# Editing an antibody Fv against a CRM domain-containing protein

The target is a bacterial CRM domain-containing protein: MATEKKVHKYSEVLTSEQKAKLKGLAHHLKPVVQVGSQGFSETVGKEIALALEKHELIKIQLPGNSDADAKKSQEKELNDILPVHSHLVGRIGRSVILYFEKEPGDAKITLKSL

The starting Fv, numbered sequentially along each chain: VH: QVQLQHSGGGLEQPGGSLRISCAASGFAFDVFRYSWVRQAPGKGLQWVSTIENFKNKAHYADSVRGRFTVSRDTSKNMVYLQMNSLRVEDTALYYCVKVGYRPDFWGQGTLVTVSS VL: DIQMTQSPATLSVSPGETVTLSCRASQSIEASLAWYRHKAGQAPMILVSGASILASGAPARFSGSGYGTEFTLTITSLQSEDFAVYYCLQSYDYPYTFGQGTKVEVK

All structures and binding effects described here are computed predictions, not measurements.

## Mutant 1

The edit is D to W at heavy-chain position 30, in CDR-H1, where aspartate forms a salt bridge with target K46. The modelled interaction gets much weaker. No reliable binding geometry emerges, perhaps because bulky, neutral tryptophan cannot replace the charge pair.

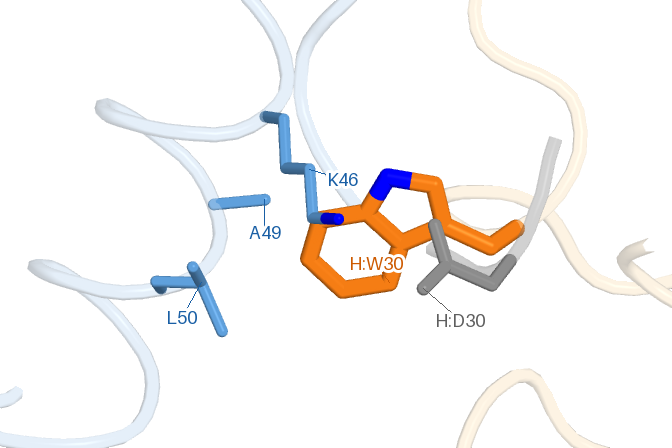
Heavy-chain D30 (gray) to W (orange), with target K46, A49 and L50 (blue). Throughout, dashed lines are the polar contacts of just the one model drawn; only those that persist from model to model count as bonds in the text.

## Mutant 2

This mutant combines F to R at heavy-chain position 32 (CDR-H1) with Y to F at light-chain position 92 (CDR-L3). The original rings rest against target I81 and K9, respectively. The pair is expected to hurt badly. The complex becomes uncertain; placing a charge beside isoleucine may contribute, but neither edit is isolated.

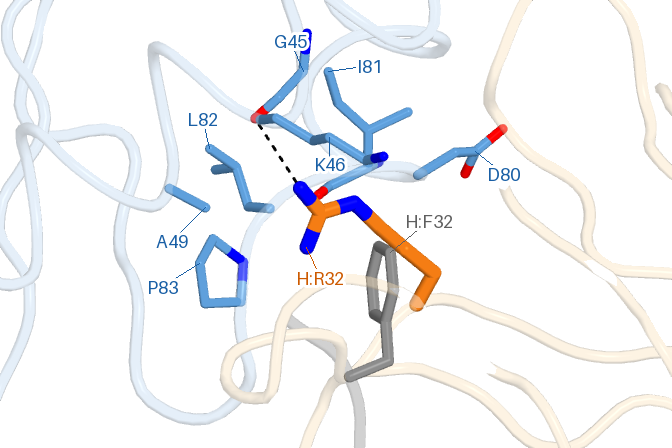
Heavy-chain F32 to R, with target D80, I81 and P83.

## Mutant 3

The heavy-chain edits are F to N at position 32, against target I81, and G to S at position 100 (CDR-H3), which grazes target L82, P83 and V84. A far weaker modelled interaction results, without dependable contacts. Either lost hydrophobic surface or a disturbed loop could be responsible.

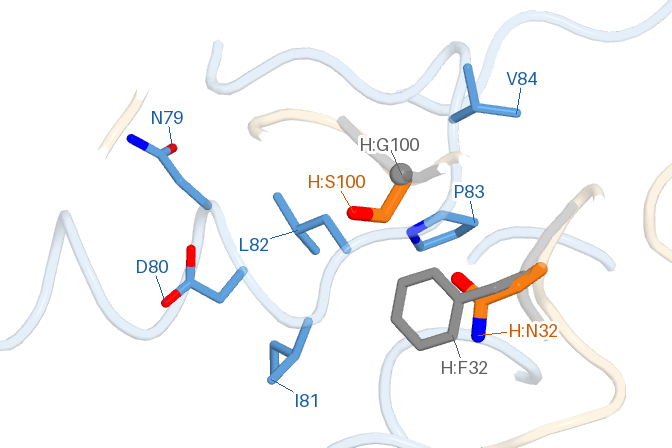
Heavy-chain F32 to N and G100 to S, with target N79 through V84.

## Mutant 4

F to L at heavy-chain position 32 replaces the ring on target I81 with a smaller aliphatic group. This is expected to hurt greatly, and the Fv has no convincing placement. Hydrophobicity alone seems insufficient, so the ring's size or shape probably matters.

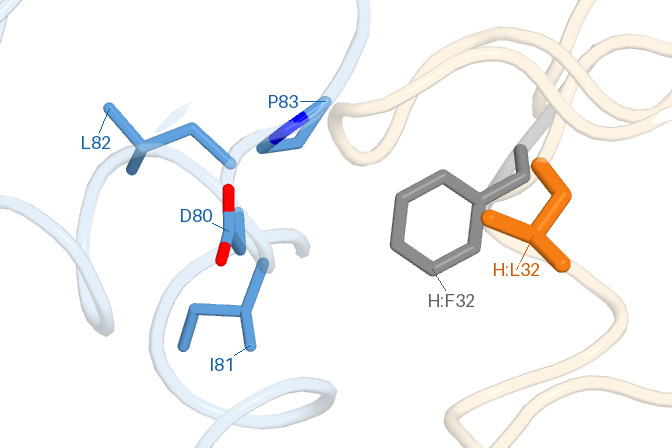
Heavy-chain F32 to L, with target D80 through P83.

## Mutant 5

G to R at light-chain position 50 (CDR-L2) alters a residue in faint contact with target E12. The modelled interaction weakens sharply, leaving the new contacts unresolved. Although the charges are complementary, there may be no room for a large side chain.

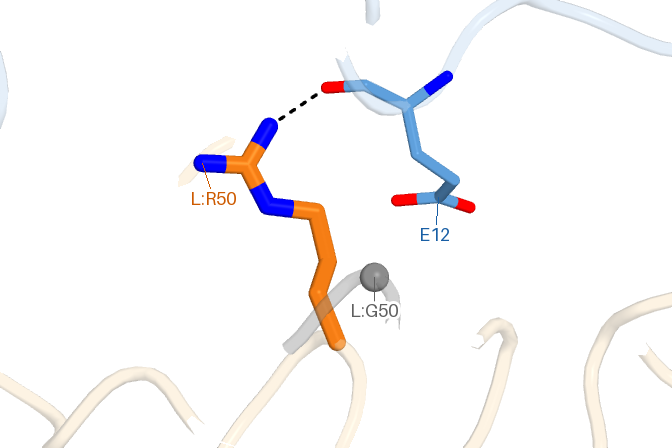
Light-chain G50 to R, with target E12.

## Mutant 6

The edit is Y to T at heavy-chain position 101 (CDR-H3). Tyrosine lies against target N79, L82, S86 and H87, and shares a backbone hydrogen bond with L82. Threonine is expected to hurt severely. No trustworthy complex is predicted; its short, branched side chain may fit this surface poorly.

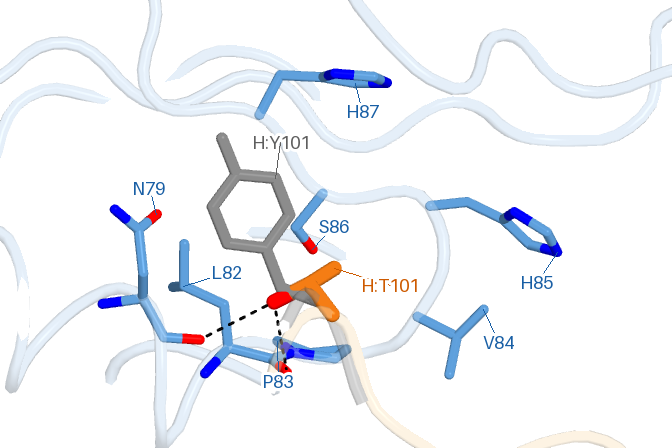
Heavy-chain Y101 to T, with target N79, L82, S86 and H87.

## Mutant 7

Two heavy-chain edits come together: A to S at position 28 (CDR-H1), against target K46, and Y to N at position 101, against target N79, L82, S86 and H87. The modelled interaction is about unchanged, and the starting design remains the running best.

Serine still meets target K46. Asparagine loses target H87 but retains the other contacts, adding hydrogen bonds to target N79 and the backbone of H85 and S86. These may compensate for the missing ring.

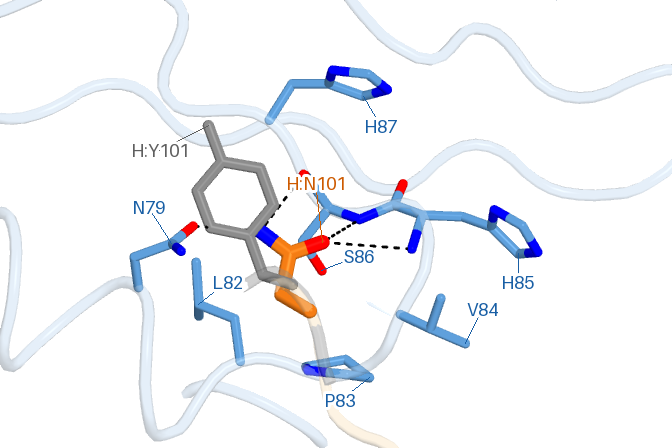
Heavy-chain Y101 to N, with target N79, L82, H85 and S86.

## Mutant 8

The heavy-chain edits are V to Y at position 31 (CDR-H1) and K to W at position 55 (CDR-H2). Valine contacts target A49, while lysine forms a salt bridge with target D106. Together, the edits make the modelled interaction much weaker. The geometry is unreliable, and possible crowding cannot be separated from the lost charge.

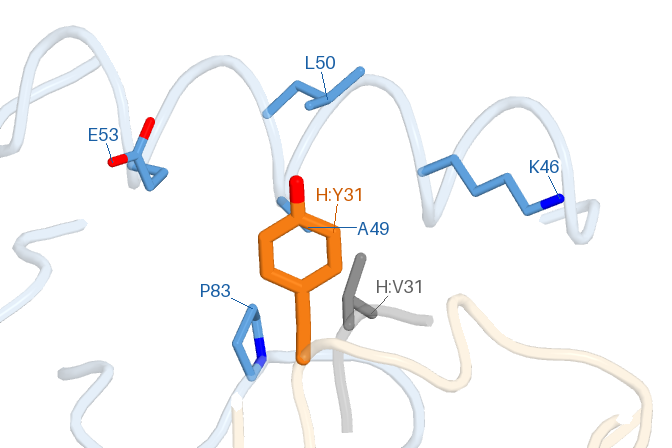
Heavy-chain V31 to Y, with target A49, L50 and E53.

## Mutant 9

A to S at heavy-chain position 28, beside target K46, now appears alone. It is expected to hurt greatly, and no clear binding mode remains. The contacts do not explain so large an effect, although the comparison with mutant 7 suggests that heavy-chain N101 offsets it there.

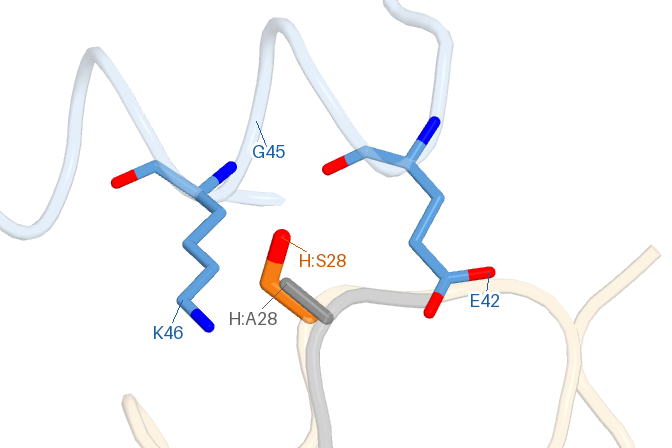
Heavy-chain A28 to S, overlaid on the earlier design's pose, with target E42, G45 and K46.

## Mutant 10

Y to D at heavy-chain position 101 replaces the ring against target N79, L82, S86 and H87. The modelled interaction gets far weaker, with the placement uncertain. Aspartate resembles asparagine in size, but its charged side chain cannot donate hydrogen bonds, which may explain the difference.

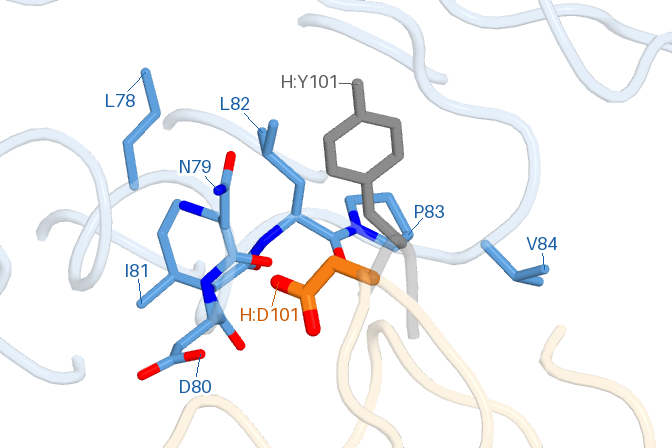
Heavy-chain Y101 to D, overlaid on the earlier design's pose, with target L78 through V84.

## Mutant 11

R to L at heavy-chain position 102 (CDR-H3) accompanies G to F at light-chain position 50. Arginine brushes target N79 and D80, and glycine skims target E12. The combination is expected to hurt heavily and yields no credible arrangement. Bulk at the light-chain site is again a possible cause, though losing arginine may also matter.

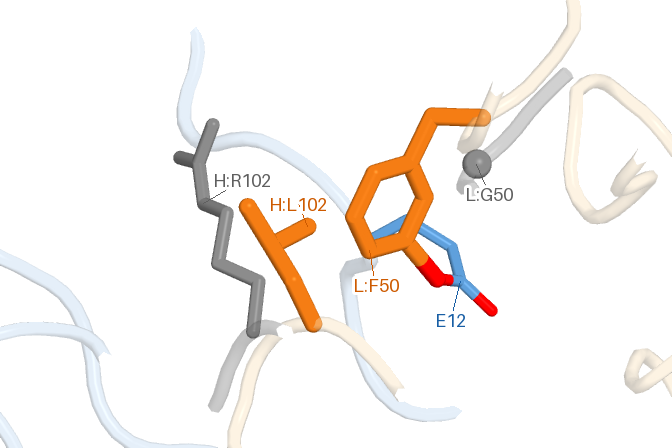
Light-chain G50 to F and heavy-chain R102 to L, with target E12.

## Mutant 12

The edits are P to S at heavy-chain position 103 (CDR-H3) and D to Y at light-chain position 93 (CDR-L3). Proline lightly contacts target D80, as aspartate does target V7 and K9. The modelled interaction gets stronger, and both edits enter the running best.

Serine only grazes target N79 and D80, and tyrosine remains marginal at target V7 and K9, but heavy-chain R102 now settles against target N79. Removing proline may let CDR-H3 adjust, although neither edit can be credited alone.

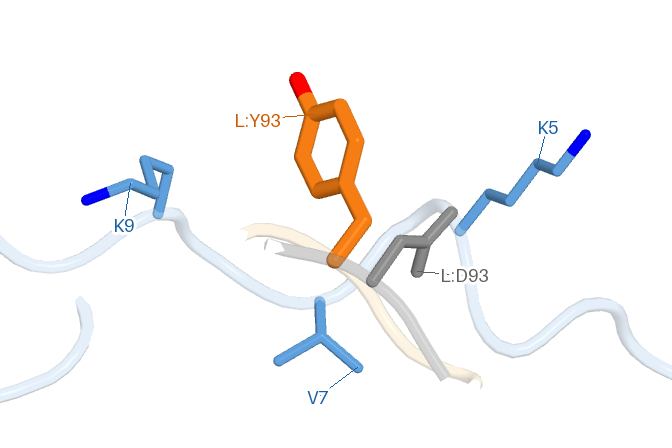
Light-chain D93 to Y, with target K5, V7 and K9.

## Mutant 13

This mutant pairs F to L at heavy-chain position 54 (CDR-H2) with E to V at light-chain position 30 (CDR-L1). Phenylalanine spans target A49, E53, P83 and F100; glutamate just reaches target K9. Relative to the running best, the pair is expected to hurt badly.

Leucine retains only target E53 and valine makes no lasting contact, while heavy-chain A28 gains target E42. Uncovering the hydrophobic patch is a plausible cause, but the light-chain edit may share responsibility.

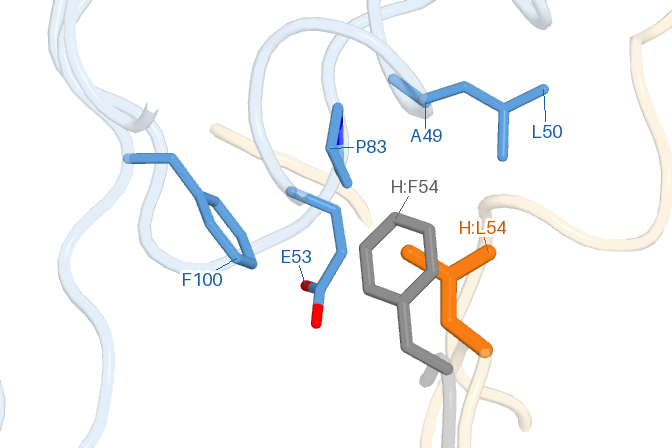
Heavy-chain F54 to L, with target A49, E53, P83 and F100.

## Mutant 14

The heavy-chain edits are F to Y at position 27 (CDR-H1), which brushes target E42, and Y to F at position 101, against target N79, L82, S86 and H87. The modelled interaction gets weaker.

Heavy-chain Y27 engages target E42 more fully, and heavy-chain F101 preserves tyrosine's contacts. However, heavy-chain D30 loses its salt bridge with target K46, and heavy-chain F54 leaves target A49. This suggests a shifted fit, to which either edit could contribute.

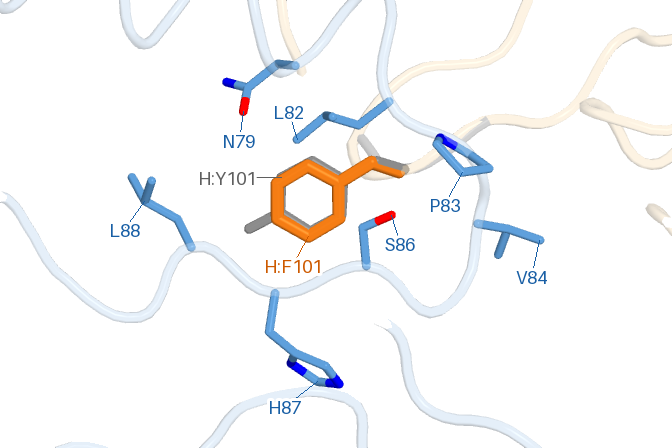
Heavy-chain Y101 to F, with target N79, L82, H87 and L88.

## Mutant 15

N to Q at heavy-chain position 53 (CDR-H2) lengthens a side chain that scarcely reaches target P83, V84 and F100. The edit is expected to help and joins the running best.

Glutamine sits against those residues and hydrogen-bonds to the backbone of target V84, while heavy-chain S103 gains a hydrogen bond to target D80. The extra methylene probably adds packing surface and brings the amide within bonding distance.

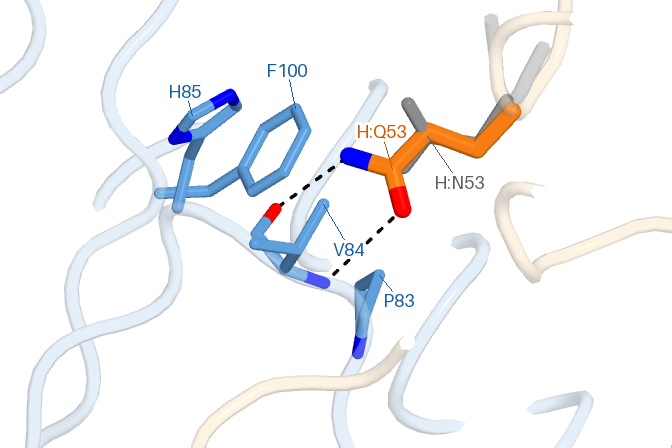
Heavy-chain N53 to Q, with target P83, V84, H85 and F100.

## Mutant 16

The edit is Y to P at heavy-chain position 101. In the running best, tyrosine keeps its earlier contacts and also hydrogen-bonds to the backbone of target L88. With proline, the modelled interaction is weaker, so the edit is dropped.

Proline rests only on target L82 and V84. Heavy-chain F29, F32 and V99 gain target K46, A49 and V84, respectively, while heavy-chain V31 leaves target A49 and heavy-chain S103 loses its bond to target D80. Proline's rigidity and missing backbone NH probably cost the hydrogen bond with target L82.

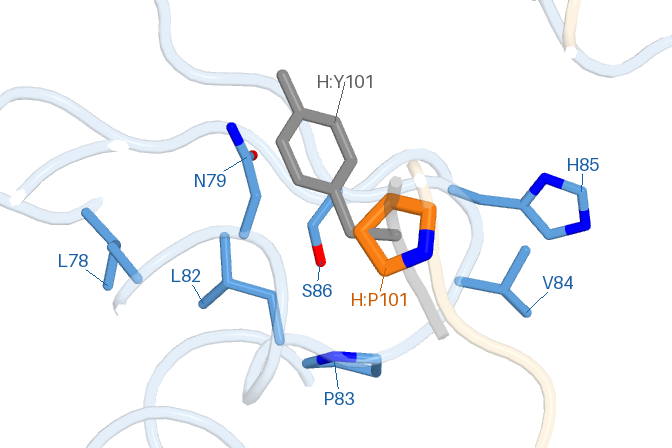
Heavy-chain Y101 to P, with target N79, L82, V84 and S86.

## Final design

The overall best is mutant 15: VH: QVQLQHSGGGLEQPGGSLRISCAASGFAFDVFRYSWVRQAPGKGLQWVSTIEQFKNKAHYADSVRGRFTVSRDTSKNMVYLQMNSLRVEDTALYYCVKVGYRSDFWGQGTLVTVSS VL: DIQMTQSPATLSVSPGETVTLSCRASQSIEASLAWYRHKAGQAPMILVSGASILASGAPARFSGSGYGTEFTLTITSLQSEDFAVYYCLQSYYYPYTFGQGTKVEVK

It carries N to Q at heavy-chain position 53, P to S at heavy-chain position 103 and D to Y at light-chain position 93. Its interface is predicted with confidence, and its modelled interaction is much stronger than the starting design's.

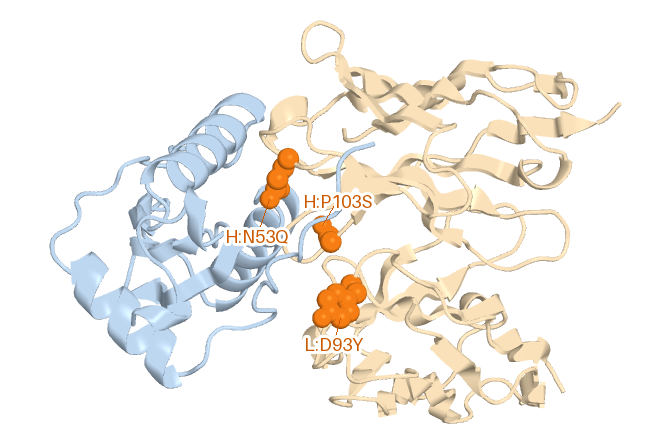
The final complex, with the target pale blue, the binder pale orange and the edited side chains as orange spheres.

## What the predictions favor

On the heavy-chain side, the predictions favor aromatic rings at position 32, against target I81, and probably position 54, across target A49, P83 and F100. Glutamine suits position 53, reaching the backbone of target V84. Position 101 favors tyrosine with its backbone bond to target L82, although asparagine is tolerated alongside heavy-chain S28.

Around this core, the favored design keeps small heavy-chain A28 and V31, plus salt bridges from heavy-chain D30 to target K46 and heavy-chain K55 to target D106. Heavy-chain S103 and light-chain Y93 are favored as a pair. In the final model, that serine bonds to target D80, while light-chain Y92, Y93 and Y94 together cover target V7 and K9.

The predictions argue against bulk at light-chain position 50. Heavy-chain edits to avoid are serine alone at position 28, tryptophan at 30, loss of the ring at 32, and threonine, aspartate or proline at 101.